Engineer: The target is the peptidyl-prolyl cis-trans isomerase FKBP20-1 from Mesangiospermae: MGDAIDLSGDGGVLKKIVRSAKPDAISPSDDLPVVDVHYEGILAEDEKVFDTTREDNLVFSFELGTGSVIRSWDIALKTMKVGEVAKITCKPEYAYGRAGSPPDIPPDATLIFEVELVACRPRKGASVGSVSEERARLEDLKKQREIAAAAKEDDKKKREEAKAAAAARIQAKLDAKKGPGKGKGKGKAK

The starting nanobody, numbered sequentially, is: QVQLQESGGGLVQAGGSLRLSCAASGTISRFGSVGWYRQAPGKEREFVAAIQRIGPPLYADSVKGRFTISRDNAKNTVYLQMNSLKPEDTAVYYCAVSNGDDFGEGEVDYWGQGTQVTVSS

Predicted structure:
């Protein structure tokens, strides 16, 4: 069916939405890089289930962008919203490649996951809210100080350029008065 | 509650090989990360290798190309194949598991009792 999305650009990671999230659902972000997922994974060749979180109903949690999961998952989970369920088809180049993952995943296996994004969370030990807000305020103050310093340097540069331009005008005016041995030549001023 | 039992340590000549095993009392495939730390006398415990539930194996730079981590889910066992051993690899090796994917030392949920590896020159 025509609803699959090519996330990798080479057909290596395909996504088909099974259940849409609400339009305003949150997604993973730099502040919420830890994701909680439910999934079931099968081998495409024989549909054998090699792993599932559904039997004990415990989520699997990981941090995006750290290389802690197969590449297809880093690509696909970044596109999901909390509450979304998607079918992710992963070619071996985006999964376990020629090595596989013995004993359950053979060499060159294409994998199919049905993934539910259950939650996005901050890194362990991080605090969302007042600590993050205070850090953001401190970073904003640091940035404002940097901008003010750059503005001061830019203003200094403009004053020096204005001084040089003024000096050049004075010199040109002086040259026009002292040196018009050619008579009434055109005075050029800038 | 999970119990971890290491085996396979011992004395080996430099350049030799050892294979460590870690048997778990629980279903090892359920953990986000399983792997190994080591501690030499007078030094801090350091990461060696880990397998992630849905990810590639991770290795400390000092062991890449020489050590290989693997697992056997049916036996609830994690292995560390150690080749080209050096005297610097002498340490107590600890099996470890984490419920999540973060295998940092403070994030490990269960530790084994350790197995001694001694590499003589």
């Amino acid at each position: 069916m025509g609803d699959a999305i090519d996330l990798s650009g080479d057909g290596g990671v395909l996504k088909k939405i099974v259940r849409s999230a609400k339009p305003d659902a949150i997604s993973p972000s730099d502040d919420l890089p830890v994701v909680d997922v439910h999934y079931e994974g099968i081998l495409a060749e024989d549909e054998k289930v090699f792993d599932t979180t559904r039997e004990d109903n415990l989520v699997f949690s990981f941090e995006l962008g750290t290389g802690s999961v197969i590449r297809s998952w880093d690509i696909a989970l970044k596109t999901m919203k909390v509450g979304e369920v998607a079918k992710i088809t992963c070619k071996p180049e985006y999964a376990y490649g020629r090595a596989g993952s013995p004993p359950d995943i053979p060499p060159d296996a294409t994998l199919i996951f049905e993934v539910e994004l259950v939650a996005c969370r901050p890194r362990k030990g991080a605090s969302v809210g007042s600590v993050s807000e205070e850090r953001a305020r401190l970073e904003d103050l640091k940035k404002q100080r940097e901008i003010a310093a750059a503005a001061k340097e830019d203003d200094k540069k403009k004053r020096e350029e204005a001084k040089a331009a003024a000096a050049a005008r004075i010199q040109a005016k002086l040259d026009a008065k002292k040196g018009p041995g050619k008579g009434k030549g055109k005075g050029k001023a800038k | 509650q999970v119990q971890l039992q290491e085996s396979g340590g011992g004395l080996v000549q430099a350049g030799g090989s050892l294979r460590l095993s870690c048997a778990a009392s629980g279903t090892i495939s359920r953990f986000g990360s399983v792997g190994w730390y080591r501690q030499a006398p007078g030094k801090e415990r350091e990461f060696v290798a880990a397998i992630q539930r849905i990810g590639p194996p991770l290795y400390a730079d000092s062991v890449k190309g020489r050590f290989t981590i693997s697992r056997d889910n049916a036996k609830n066992t994690v292995y560390l194949q150690m080749n080209s051993l050096k005297p610097e690899d002498t340490a107590v090796y600890y099996c470890a598991v984490s419920n999540g994917d973060d295998f940092g030392e403070g994030e490990v949920d269960y530790w084994g009792q350790g197995t001694q590896v001694t590499v003589s020159s």

Analyst: All structures and effects on binding here are computed by a prediction model, not measured in a laboratory.

Engineer: What do N99Y and G100T in CDR3 do?

Analyst: Together they raise predicted affinity, making this mutant the current lead. Y99 grazes target F60, where asparagine had no steady contact, and T100 rests against target S61, which glycine only brushed. Added surface may help, though the pose shifts and binder I54 loses its packing on F60.

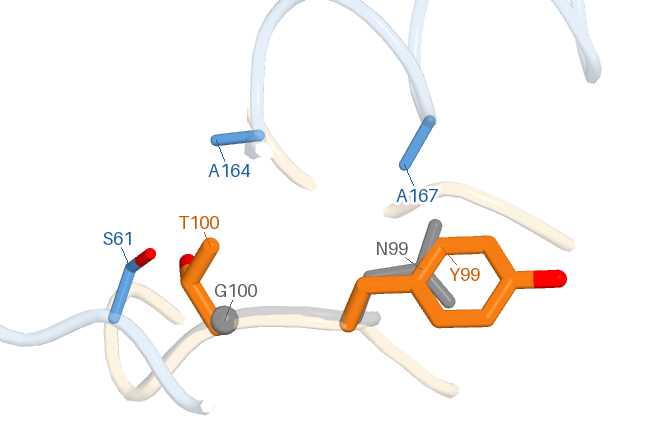
N99Y and G100T near target S61, with the old binder overlaid on the new pose, old side chains gray, new ones orange and target residues blue. Only one of the repeated predictions is pictured each time, with dashes for its possible hydrogen bonds; the description keeps to bonds found in a majority of the models.

Engineer: How about G55A in CDR2, with D101L and Y110W in CDR3?

Analyst: Predicted affinity is about the same, so the current lead stays. A55 keeps the backbone hydrogen bond to target Y96. D101 hydrogen-bonded to target S61, E63 and S68 and packed on F62 and S68, whereas leucine just packs on F60 and S68. Position 110 makes no steady contact either way. In a shifted pose, binder I54 gains contacts with F60, V69 and Y96, perhaps offsetting the lost bonds.

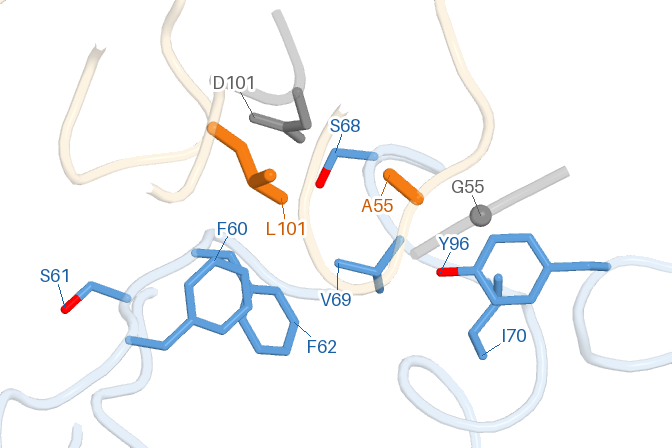
D101L and G55A with target F60, S68 and Y96.

Engineer: And G55H with Y99H?

Analyst: That is a large predicted loss, with no reliable pose. In the current lead, G55 bonds to target Y96 and Y99 only skims F60. A histidine ring may crowd the target loops around position 55, but either replacement could be responsible.

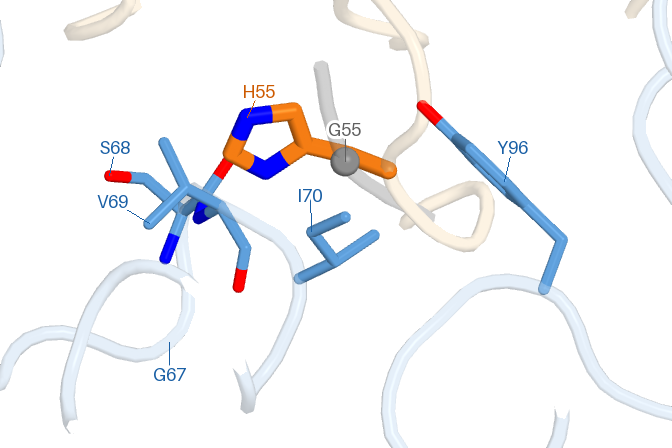
G55H overlaid on the lead's pose, near target S68, I70 and Y96.

Engineer: What happens with G55I and Y110F?

Analyst: The mutant is predicted to bind far worse, and its placement is uncertain. Y110 had no steady contact and already tolerated tryptophan, so I suspect G55I. A side chain that branches so near the backbone may disturb the bond to target Y96.

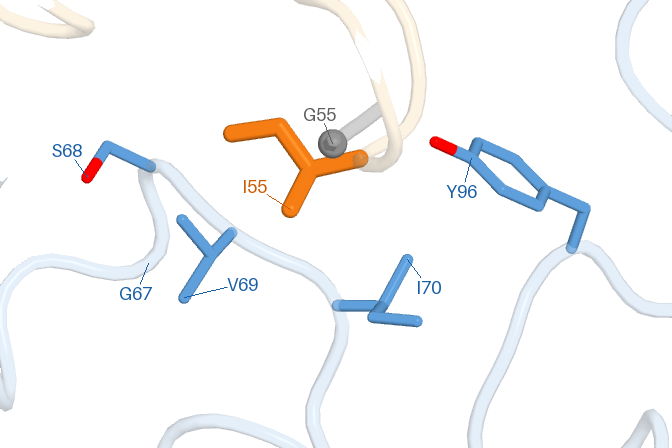
G55I overlaid on the lead's pose, near target V69, I70 and Y96.

Engineer: Take I54T in CDR2, plus D101E and E107I in CDR3.

Analyst: They are predicted to destabilize the complex greatly, leaving no dependable pose. Binder I54 fills a pocket of target Y39, I70, W73 and F113, which the smaller, polar threonine would probably suit poorly. But the mutant also lengthens the hydrogen-bonding D101 and removes E107's salt bridge to target K124, so the cause is unresolved.

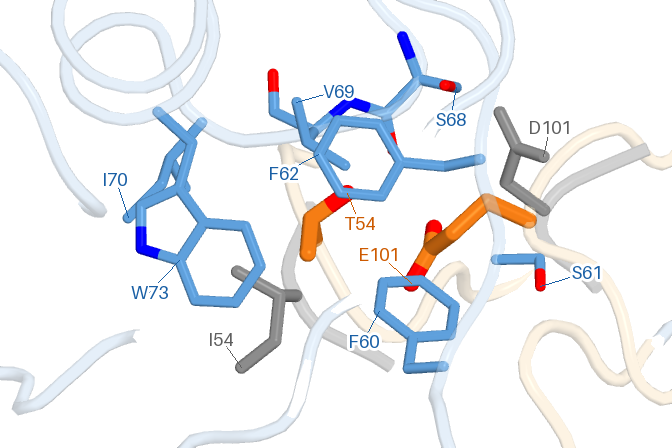
I54T and D101E overlaid on the lead's pose, with target F60, S68, I70 and W73.

Engineer: What about R30H in CDR1 with D101E?

Analyst: Predicted affinity is lower, and the pose is unresolved. R30 forms a salt bridge with target D56, which the shorter, mostly neutral histidine is unlikely to keep. Glutamate retains D101's charge but may overreach its hydrogen-bond partners.

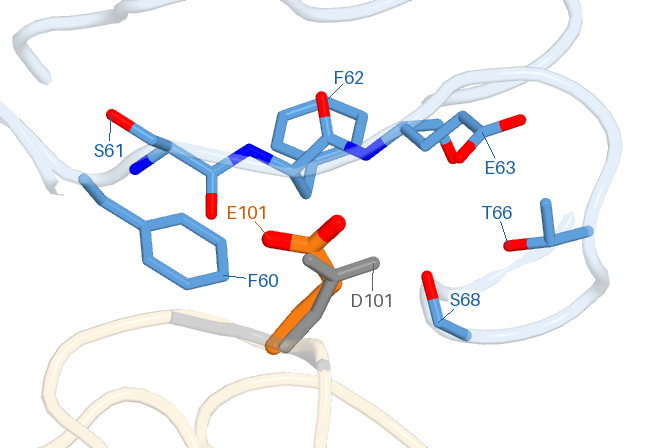
D101E overlaid on the lead's pose, near target S61, E63 and S68.

Engineer: How does a mutant with G32D in CDR1, P57I in CDR2 and D101L fare?

Analyst: It is predicted to bind better and becomes the current lead, in a different pose. G32 hardly reached target F60, while D32 packs against it and forms a salt bridge with R145 on a target helix. L101 trades aspartate's hydrogen bonds for packing on F60, F62 and S68, a largely aromatic patch that suits leucine. Neither residue at 57 makes steady contact. D101L appeared earlier without a net gain, so D32 may matter, but nothing isolates it.

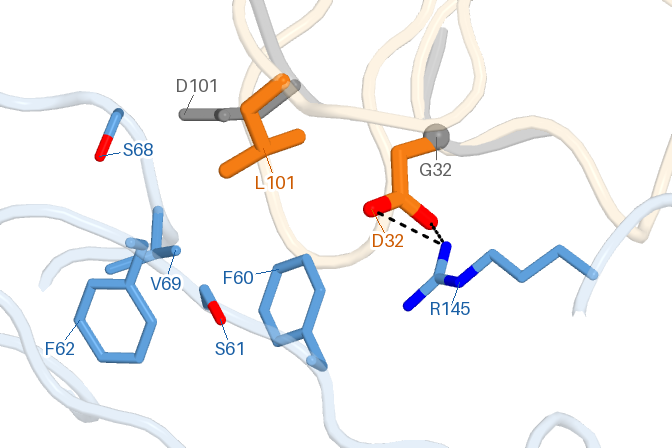
D101L and G32D with target F60, F62 and R145, the old binder overlaid on the new pose.

Engineer: What follows from R30S, I54N and L101I?

Analyst: A large predicted loss, without a trustworthy pose. Serine cannot keep R30's salt bridge to target D56, asparagine brings a polar amide to I54's hydrophobic pocket, and isoleucine changes the shape presented to F60 and F62. Any of these could contribute.

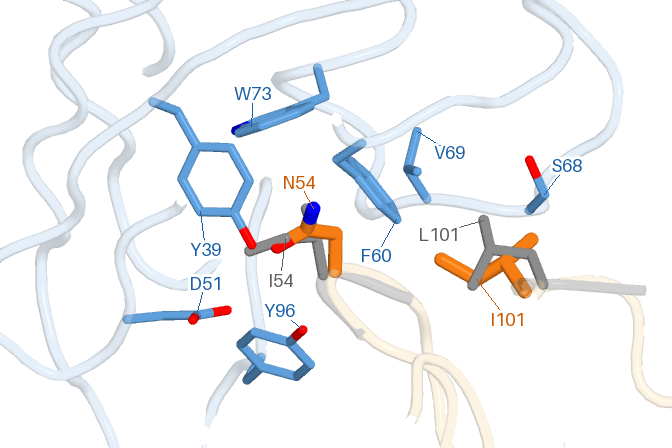
I54N and L101I overlaid on the lead's pose, with target Y39, F60 and W73.

Engineer: Suppose we have I54K and T100F.

Analyst: Predicted affinity is much lower, despite new contacts. K54 keeps most of isoleucine's pocket contacts and forms a salt bridge with target D51, but stops packing on I70. F100 spreads from threonine's contact with target L138 to L141, K142 and R145, and binder R30 gains a salt bridge with E146. Meanwhile G55 loses its bond to Y96. Burying a charge among aromatic rings may cost more than those additions return, though F100 could share the blame.

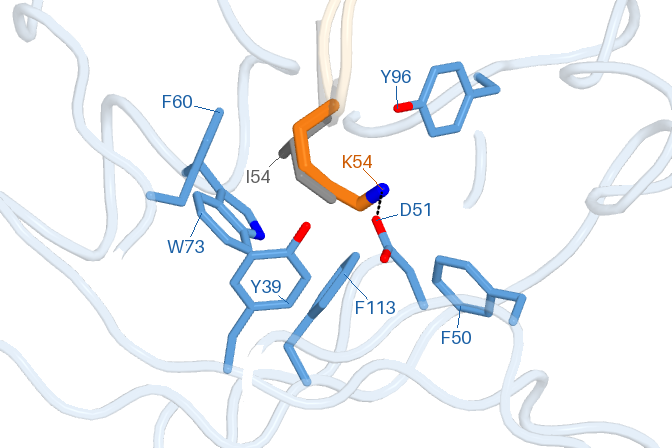
I54K with target Y39, D51, W73 and F113.

Engineer: What is the effect of G55K and Y110W?

Analyst: The pair is predicted to stabilize the complex, and is carried forward. K55 keeps the backbone bond to target Y96 and adds packing on S68; its flexible, unbranched chain may fit where histidine and isoleucine seemed not to. W110 gives up tyrosine's hydrogen bond to target E146, but binder Y99 and R30 now engage that glutamate, and binder P56 packs on I70. The gain may be partly indirect.

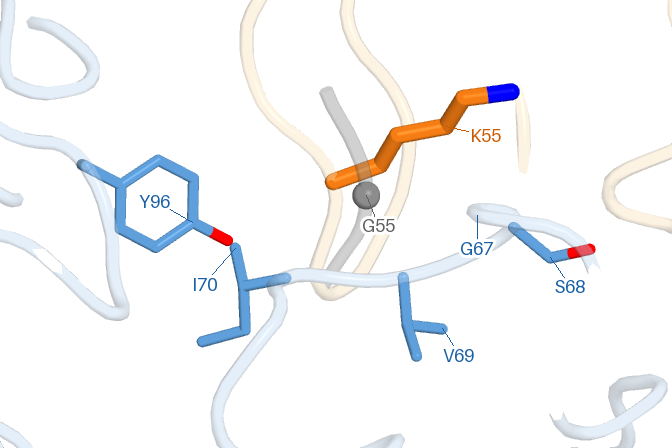
G55K near target S68, I70 and Y96.

Engineer: And D32S, R53K and K55E, across CDR1 and CDR2?

Analyst: Predicted binding is far worse, with no settled pose. Serine forfeits D32's salt bridge to target R145, and glutamate reverses the charge at 55. R53 pairs with target D51, hydrogen-bonds to Y39 and the T52 backbone, and packs on F60. Lysine keeps the charge but probably cannot serve so many partners without arginine's broad guanidinium group.

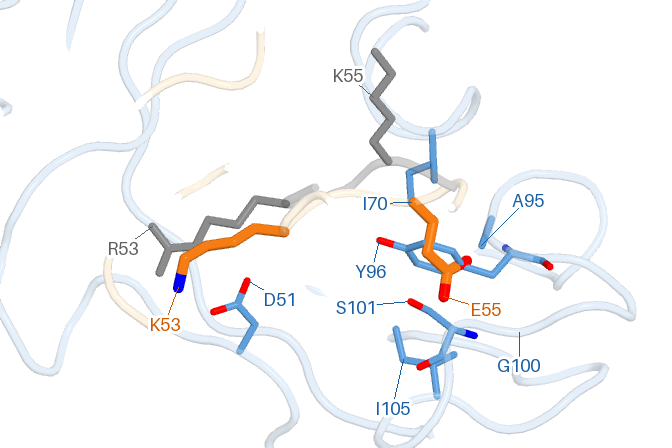
R53K and K55E overlaid on the lead's pose, with target D51, I70 and Y96.

Engineer: Consider P56L in CDR2, with Y99D and D109E in CDR3.

Analyst: These bring a large predicted loss and no credible pose. Y99 now lies along target K142 and R145 and hydrogen-bonds to E146, so aspartate would remove the ring and put like charges close together. Leucine may loosen the loop where P56 meets I70, and glutamate may misalign D109's salt bridge to K142. Their effects cannot be separated.

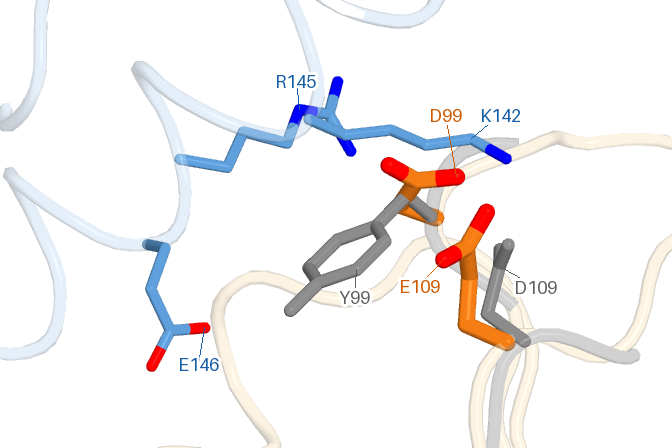
Y99D and D109E overlaid on the lead's pose, with target K142, R145 and E146.

Engineer: What about P56Q with D109N?

Analyst: This mutant is predicted to bind worse. Q56 packs on target Y96 instead of I70, and neutral N109 loses aspartate's hold on K142. Binder R30 and Y99 also lose their bonds to E146, although R30 gains packing on D56 and L101 on S68. A looser grip on the helix is a plausible cause.

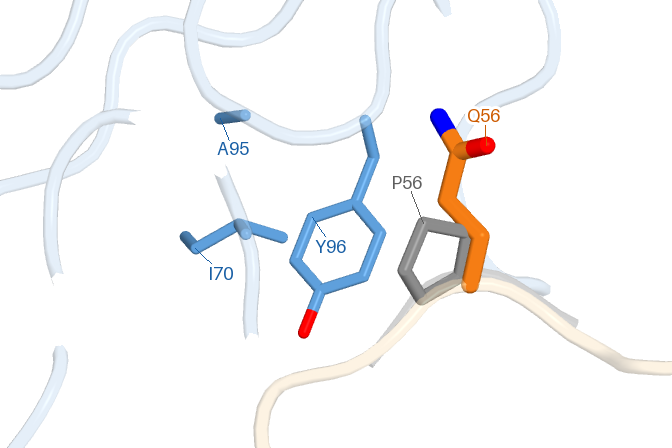
P56Q near target I70, A95 and Y96.

Engineer: How do R53M and K55F turn out?

Analyst: They are predicted to destabilize the complex severely, and no pose is convincing. Methionine might still cover target F60, but cannot replace arginine's bonds to Y39, D51 and T52. Phenylalanine puts a rigid ring where lysine lay against S68, possibly crowding that loop.

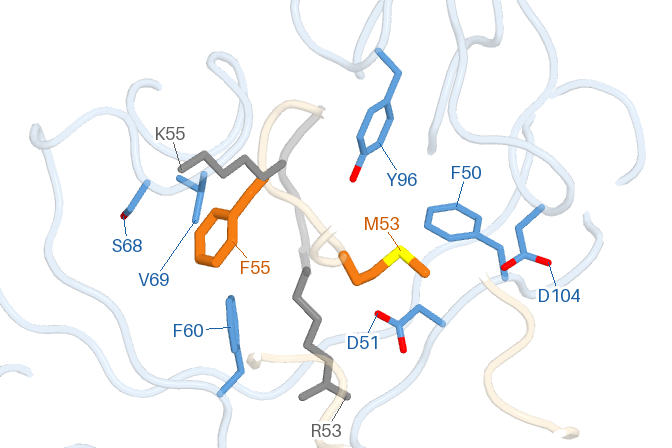
R53M and K55F overlaid on the lead's pose, with target D51, F60, S68 and Y96.

Engineer: And K55A and I57P in CDR2, with G106D in CDR3?

Analyst: Predicted affinity is higher, and all three are kept. A55 gives up packing on target S68 but retains the bond to Y96. The restored P57 skims target G100 and S101, much as isoleucine skimmed S101 and P102, and position 106 has no steady contact before or after. The contacts do not explain this gain.

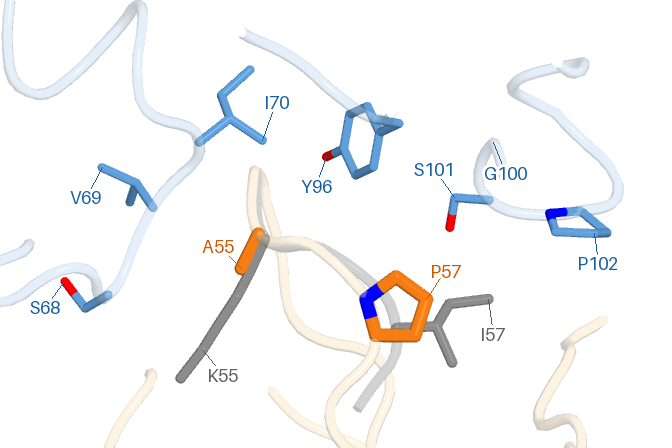
K55A and I57P with target S68, Y96, G100 and S101.

Engineer: Which design comes out best overall?

Analyst: That last mutant, carrying G32D, G55A, N99Y, G100T, D101L, G106D and Y110W. It is predicted to bind far better than the start, with a confidently modelled interface: QVQLQESGGGLVQAGGSLRLSCAASGTISRFDSVGWYRQAPGKEREFVAAIQRIAPPLYADSVKGRFTISRDNAKNTVYLQMNSLKPEDTAVYYCAVSYTLDFGEDEVDWWGQGTQVTVSS

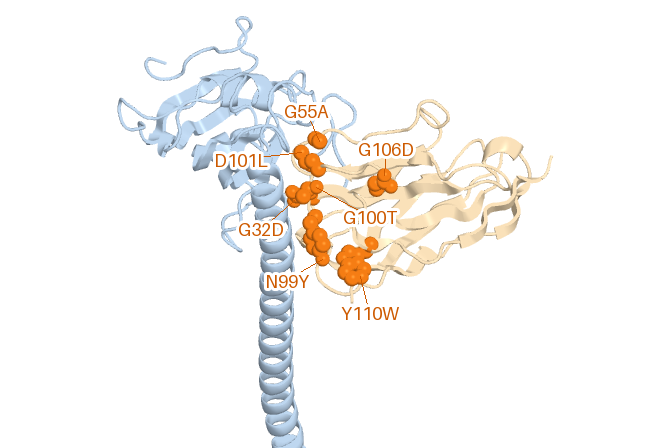
The whole final complex, with the target pale blue, the binder pale orange and side chains that differ from the start as orange spheres.

Engineer: So what does this target want from a binder?

Analyst: The predictions favor a hydrophobic anchor, binder I54, in the pocket of target Y39, F60, V69, I70, W73 and F113, with binder R53 beside it bonding to Y39, D51 and T52. Position 55 needs its backbone bond to Y96 and accepts glycine, alanine or lysine. Proline at 56 covers I70, and leucine at 101 covers F60.

Along the target helix, they favor complementary charges: binder D32 with R145, D109 with K142 and R30 with E146. Binder Y99 packs across those three target residues, and T27 hydrogen-bonds to E153.

They disfavor polar or charged residues at 54, rings, branching or an acid at 55, glutamate at 101, and replacing R30, R53, P56, Y99 or D109. Every mutant combines replacements, so these individual preferences remain inferences.